A binder for this site on the AlpA family phage regulatory protein of Acidovorax faces a mixed surface. Long, positively charged side chains, which are costly to bury without a partner, lie beside nonpolar patches and exposed polar groups. All structures here are models of the complex, and all outcomes are predictions rather than measurements.

The target sequence: MNHSPAFEGTLINRKTVQELTHKCPASIHNALNAKGPYFDPDFPRPIKLGMGRGNYWIEEEVRVWLAKQVALSRQPLRKGGAHN

The starting design, a helical minibinder of 93 residues: GSFEEELAELFEEFARVYKRYGFEHAFEYFQKLTELAEQGELSEELQELFDDLMDYALDPEYDEEQKEAFEEIIERLGKALKKAKKKKKKKKQ

Predicted structure:
Amino acid sequence: MNHSPAFEGTLINRKTVQELTHKCPASIHNALNAKGPYFDPDFPRPIKLGMGRGNYWIEEEVRVWLAKQVALSRQPLRKGGAHN
Amino acid sequence: GSFEEELAELFEEFARVYKRYGFEHAFEYFQKLTELAEQGELSEELQELFDDLMDYALDPEYDEEQKEAFEEIIERLGKALKKAKKKKKKKKQ
């Protein structure tokens, strides 16, 4: 399963990602910035299409990320102490 | 000032810091700028330029082509904001 067939998912743009995640543009930048303190290696990376200027995401990848956030928030064994 | 004047002034701060120190130093201004732009009604031209700015800001310095495109958007946005600021000032003497 490390090979993909032709693309079968839905592409969504930045505005839709903002609506789904409740992230502002700066928060999306922070999640993608590997050199920053708010880097999230699980946050899906955007793609660019051809010569276009816009960023697009695979909607399924964003939904998987959301499911992970919900699951982490609801884990009873998560280290949710003040210093974690 | 007016919405356009406030937006233009904040944009000028963003652009100045970006050109001298890079995007990471300008990030605070970028965040404030985009938040302000979402609070008002923009012309179609300004809205398109701000959307481009936000999209390119996700990775504004990834490579030289991306960086040049980002800087072109900044230049065009600056011109459009100056025009909007001057038009507003002249009509309300």
């Amino acid at each position: 399963m490390n090979h993909s067939p032709a693309f079968e998912g839905t592409l969504i743009n930045r505005k839709t990602v903002q609506e789904l995640t409740h992230k502002c543009p700066a928060s999306i930048h922070n999640a993608l910035n590997a050199k920053g303190p708010y880097f999230d290696p699980d946050f899906p990376r955007p793609i660019k299409l051809g010569m276009g200027r816009g960023n697009y995401w695979i909607e399924e990848e964003v939904r998987v990320w959301l499911a992970k956030q919900v699951a982490l928030s609801r884990q009873p064994l998560r280290k949710g102490g003040a210093h974690n | 000032g007016s919405f356009e004047e406030e937006l233009a002034e904040l944009f000028e701060e963003f652009a100045r810091v970006y050109k001298r120190y890079g995007f990471e130093h300008a990030f605070e201004y970028f965040q404030k700028l985009t938040e302000l732009a979402e609070q008002g009604e923009l012309s179609e031209e300004l809205q398109e330029l701000f959307d481009d700015l936000m999209d390119y800001a996700l990775d504004p310095e990834y490579d030289e082509e991306q960086k040049e495109a980002f800087e072109e958007i900044i230049e065009r946005l600056g011109k459009a904001l100056k025009k909007a600021k001057k038009k507003k000032k002249k009509k309300k003497q």

The binder's second helix lies against target A26, H29 and N30, while its third spans target R14, P25 and W57. Every mutation is in the binder, and each candidate is built from and compared with the running best, initially the starting design.

The first candidate is E24T/D51Q. E24, in helix 2, hydrogen-bonds to target N33, and D51, in helix 3, forms salt bridges with target R14 and K15. Predicted binding is reduced, and no reliable pose emerges. Neutral glutamine cannot form those salt bridges, a plausible cost, though E24T may contribute.

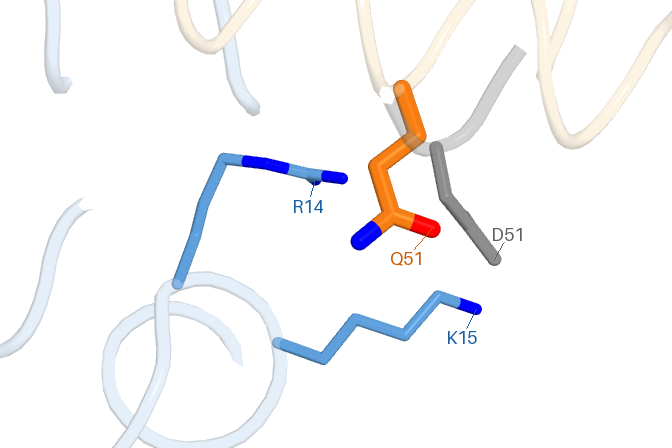
D51Q beside target R14 and K15, with the old side chain gray, the new one orange and target residues blue. The close-ups each come from a single predicted structure, whose polar contacts are dashed; the description keeps to bonds found in a majority of the models.

F30L/D51E changes the same aspartate along with F30, which rests on target A26 from helix 2. The candidate ranks lower, its placement uncertain. Glutamate keeps the charge, so either its extra length or the loss of the aromatic ring may matter.

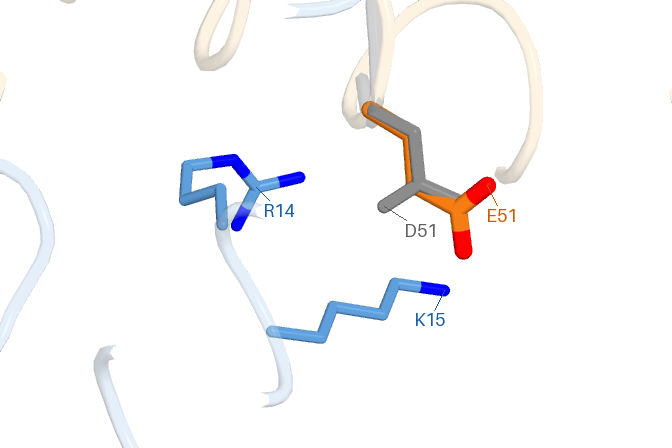
D51E near target R14 and K15, overlaid on the earlier pose.

D55G/L58I alters the end of helix 3. D55 packs and pairs with target R14 and makes a backbone hydrogen bond to target N55. L58 touches target I28, N55 and W57, with a backbone hydrogen bond to target H29. The calculation disfavors the pair and finds no dependable pose. Glycine removes a charge and may loosen the helix.

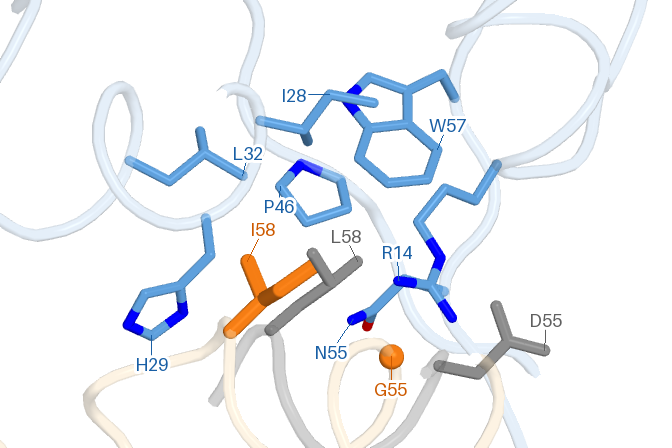
L58I and D55G amid target R14, I28, H29, N55 and W57.

D55A/L58F/I73L revisits both positions and adds I73, in helix 4, which has no steady target contact. This candidate scores below the running best and cannot be placed confidently. Alanine suits a helix but offers target R14 no charge, and phenylalanine may be too bulky.

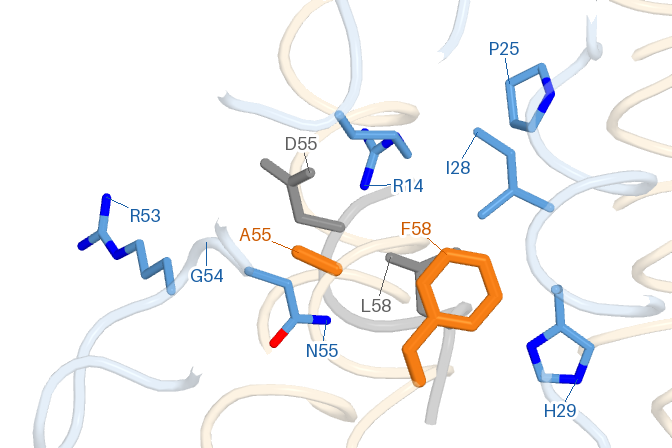
L58F and D55A with target R14, P25, I28, H29 and N55.

T34S/L58I combines a helix 2 residue lacking steady contacts with the leucine over target I28 and W57. Predicted binding is improved, and both mutations are carried forward. S34 packs on target P25 and hydrogen-bonds to the backbone of target A26. I58 gives up the backbone bond to target H29 but adds target R14 and P25, while binder D59 gains target R45, P46 and K48. Smaller serine and branched isoleucine may allow closer seating. Since isoleucine is accommodated here, D55G becomes the likelier liability in D55G/L58I.

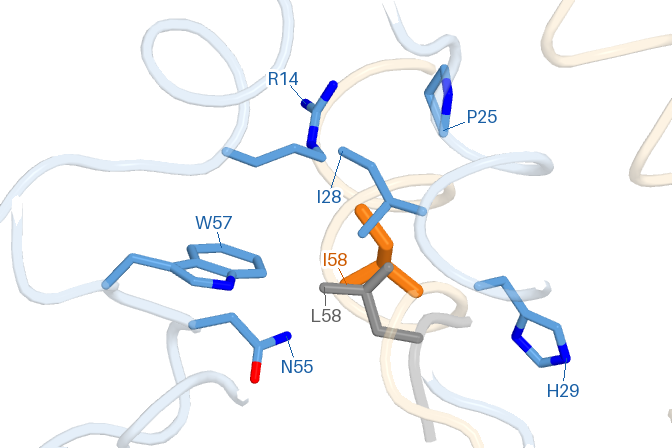
L58I among target R14, P25, I28, H29, N55 and W57.

In E24I/P60M, E24 now lacks a steady partner, whereas P60, in the loop after helix 3, lies against target H29, L32 and N33. The candidate ranks lower and has no trustworthy pose. Flexible methionine may fail to hold the loop as proline does.

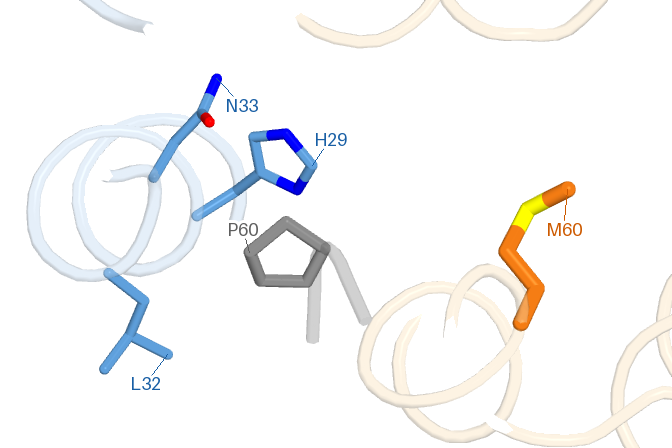
P60M by target H29, L32 and N33, superimposed on the earlier pose.

E24R/A69G reverses the charge at 24 and trims A69, a helix 4 residue that grazes target R53. Predicted binding is essentially unchanged, so neither mutation is kept. Neither new residue holds a contact, and this tolerance at 24 points tentatively to P60M as the previous candidate's problem.

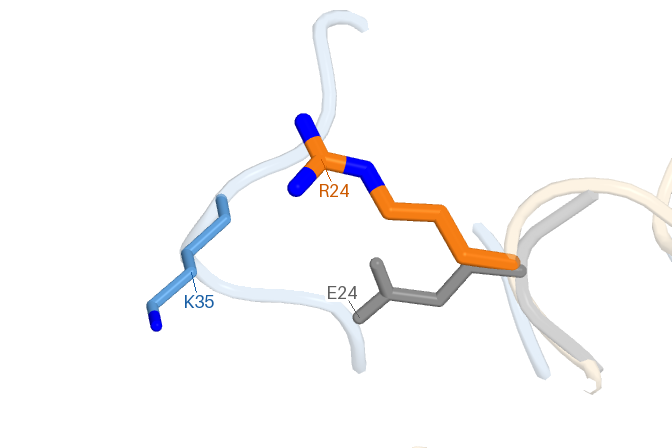
E24R shown with target K35.

E6R/I73V/R76E changes one residue in helix 1 and two in helix 4, none steadily touching the target. It scores about level with the running best, which stays. Only V73 reaches the target, brushing R53, so these positions seem peripheral in this pose.

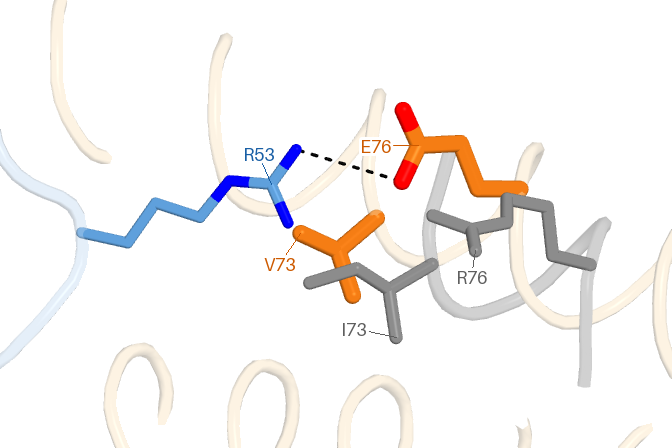
I73V and R76E near target R53.

Next is M54I/D59I/Y62L. M54 packs on target R14 and P25 from helix 3. In the loop, D59 pairs with target R45 and K48 and touches target P46, while Y62 has no lasting contact. The candidate ranks far higher and becomes the running best. I54 keeps methionine's partners, and I59 only skims target H29, P46 and N55. Binder D52 gains a salt bridge to target R53, I58 trades target N55 for H29, and D51 loses a backbone bond to target R14. Less flexible isoleucine may firm up the packing at 54, but the contacts neither explain so large a gain nor single out one mutation.

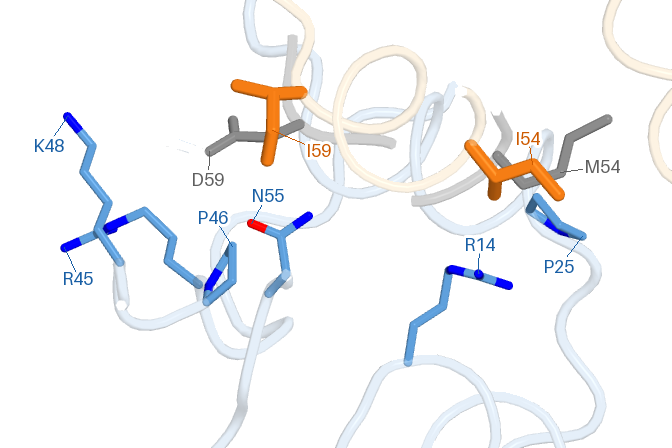
D59I and M54I with target R14, P25, R45, P46, K48 and N55.

D55F/R76Y replaces the aspartate that engages target R14, G54 and N55, and an arginine close to the like-charged target R53. The modelled interface deteriorates sharply. The binder adopts a different pose, with F55 on target P46, I47, K48 and N55, and Y76 on target R53. The new packing apparently cannot make up for the lost pairing with target R14.

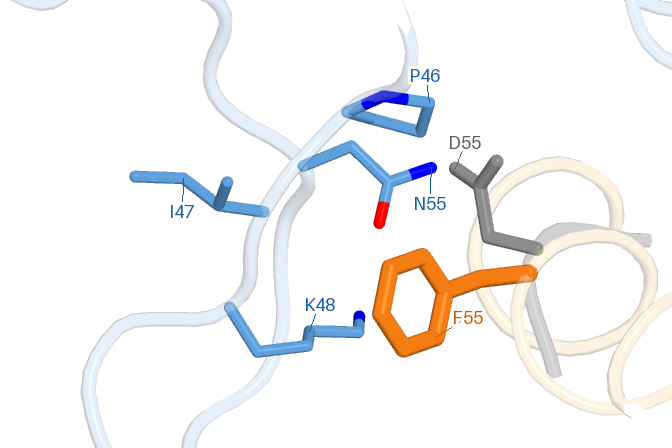
D55F by target P46, I47, K48 and N55, with the old binder laid onto the new pose.

D55S/Y56G changes that aspartate and its neighbor, which packs on target R53. It scores far below the running best. S55 hydrogen-bonds to target R14 and D51 regains its backbone bond there, but G56 holds no contact. Binder E38 loses its hydrogen bond to target Q18, and I58 leaves target H29. A neutral hydrogen bond may be a poor substitute for a salt bridge, although glycine also removes packing and may weaken the helix.

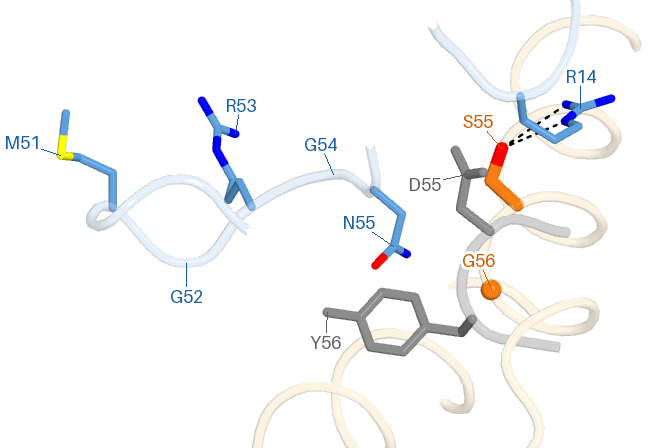
D55S and Y56G beside target R14, R53, G54 and N55.

Q47G/D51W/D55N alters helix 3 at Q47, which just reaches target K15, and at both aspartates paired with target R14. The calculation strongly disfavors it, and no credible pose results. Asparagine preserves aspartate's shape without its charge, and tryptophan is large and neutral, so the target's R14 and K15 are probably left uncompensated.

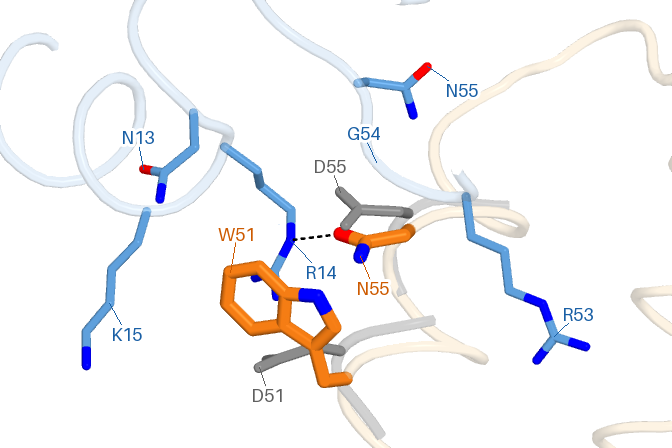
D55N and D51W near target R14, K15 and N55.

F23W/F27L/E61R tests the other side. In helix 2, F23 touches target H29 and F27 covers target A26, H29 and N30. In the loop, E61 pairs with target K35. Predicted binding is greatly reduced. W23 packs on and hydrogen-bonds to target H29, but L27 retains only that histidine, and R61 sets a positive charge against target K35. Binder I58 and P60 lose target H29, and E38 loses target Q18. Both reduced coverage and repulsion are plausible causes.

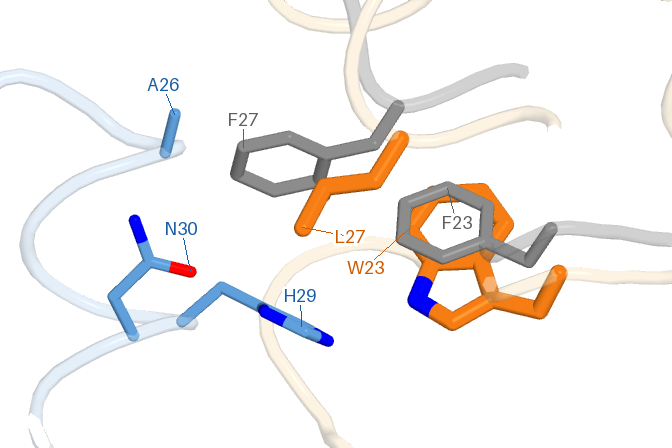
F27L and F23W against target A26, H29 and N30.

D51Y/I54G/R76F replaces the partner of target R14 and K15, the isoleucine on target R14 and P25, and the arginine near target R53. It ranks much lower, with no secure placement. Losing charge pairing and adjacent packing together probably outweighs any relief of repulsion at 76.

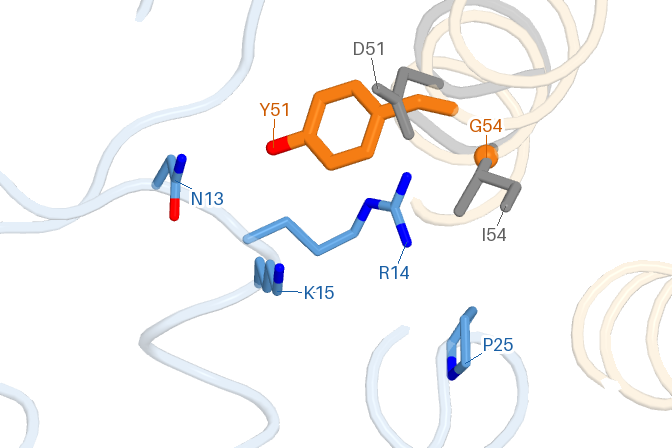
D51Y and I54G with target R14, K15 and P25.

D55L/I58K changes the aspartate on target R14 and the isoleucine nestled among target P25, I28, H29 and W57. The candidate scores well below the running best, and its pose is unresolved. Leucine cannot balance the arginine, and lysine would bring charge into a largely nonpolar patch; either could be responsible.

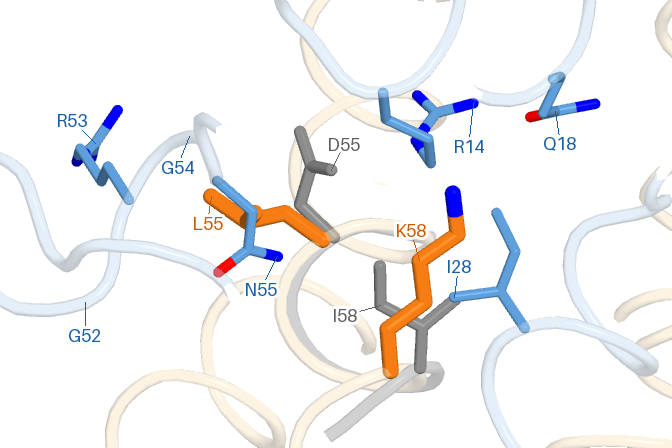
I58K and D55L near target R14, I28 and N55, overlaid on the earlier pose.

A69D/R76E alters helix 4, where A69 now has no steady contact and R76 sits near target R53. The calculation favors it, making it the running best. D69 forms a salt bridge with target R53, E76 has no steady partner, and binder I59 settles onto target P46. Added attraction and relieved repulsion may both help. R76E was part of a neutral candidate earlier, which hints at a larger role for D69, but the background differed.

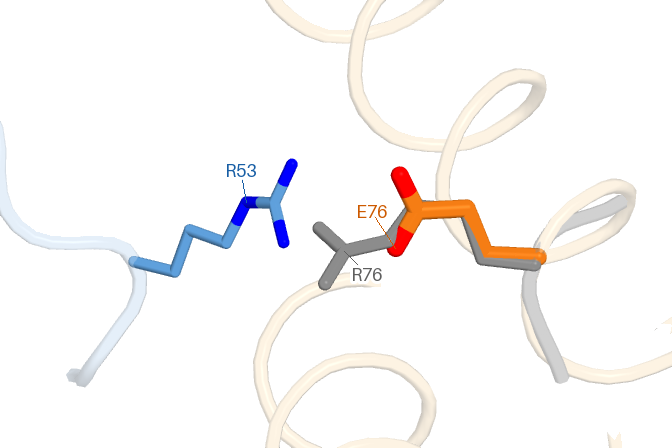
R76E shown with target R53.

In I73V/K85L/Q93N, I73 now packs on target R53, while K85 and Q93, toward the C terminus, have no steady contacts. The ranking hardly moves, and the mutations are dropped. V73 still touches the arginine, though I59 loses target P46. The smaller branched side chain seems sufficient at 73.

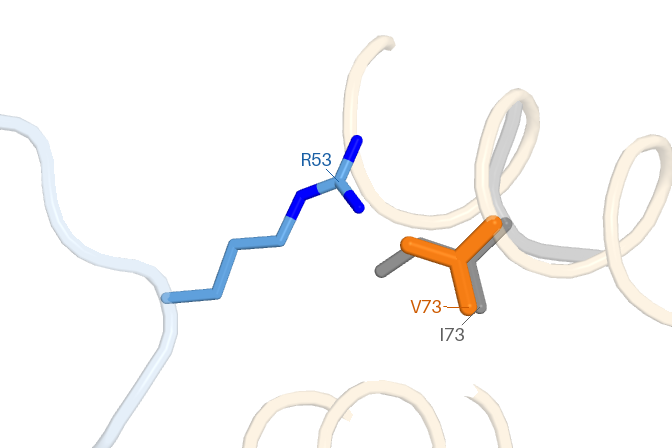
I73V beside target R53.

Q31D/K91A changes Q31, which lies on target A26 from helix 2, and K91, which has no steady partner. Predicted binding is reduced. D31 touches target C24 and A26 and hydrogen-bonds to the latter's backbone, but binder I59 loses target P46 and P60 loses target H29. The shorter, charged side chain may shift the binder at the loop's expense.

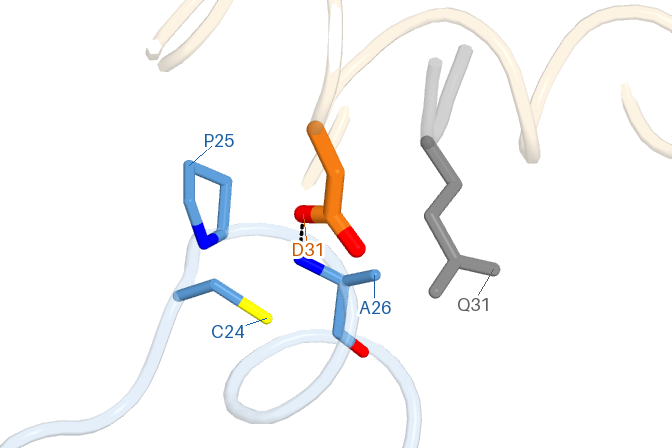
Q31D with target C24, P25 and A26.

The best design overall carries T34S/M54I/L58I/D59I/Y62L/A69D/R76E. It ranks far above the start, and its interface is predicted with confidence.

Its sequence: GSFEEELAELFEEFARVYKRYGFEHAFEYFQKLSELAEQGELSEELQELFDDLIDYAIIPELDEEQKEDFEEIIEELGKALKKAKKKKKKKKQ

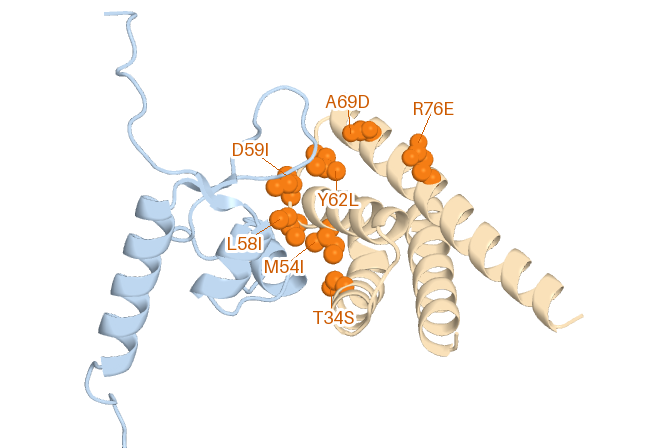
The final complex, target pale blue and binder pale orange, with side chains that differ from the start as orange spheres.

The predictions favor acidic side chains facing the target's basic ones: D51 and D55 at target R14 and K15, D52 and D69 at target R53, and E61 at target K35. Every candidate that replaces D51 or D55 ranks lower, even one with glutamate at 51, although each carries other mutations. Not every salt bridge is needed, since those of D59 disappear in a strongly favored candidate.

Between these charges, the models favor compact, branched nonpolar residues, I54 and I58, over target R14, P25, I28 and W57. Small S34 fits at target P25, aromatic F27 and neutral Q31 cover the region around target A26, P60 rests on target H29, L32 and N33, and Y56 and I73 pack on target R53. The calculations argue against glycine in the contact region of helix 3, a charge or bulky ring at 58, and positive residues facing target K35 or R53.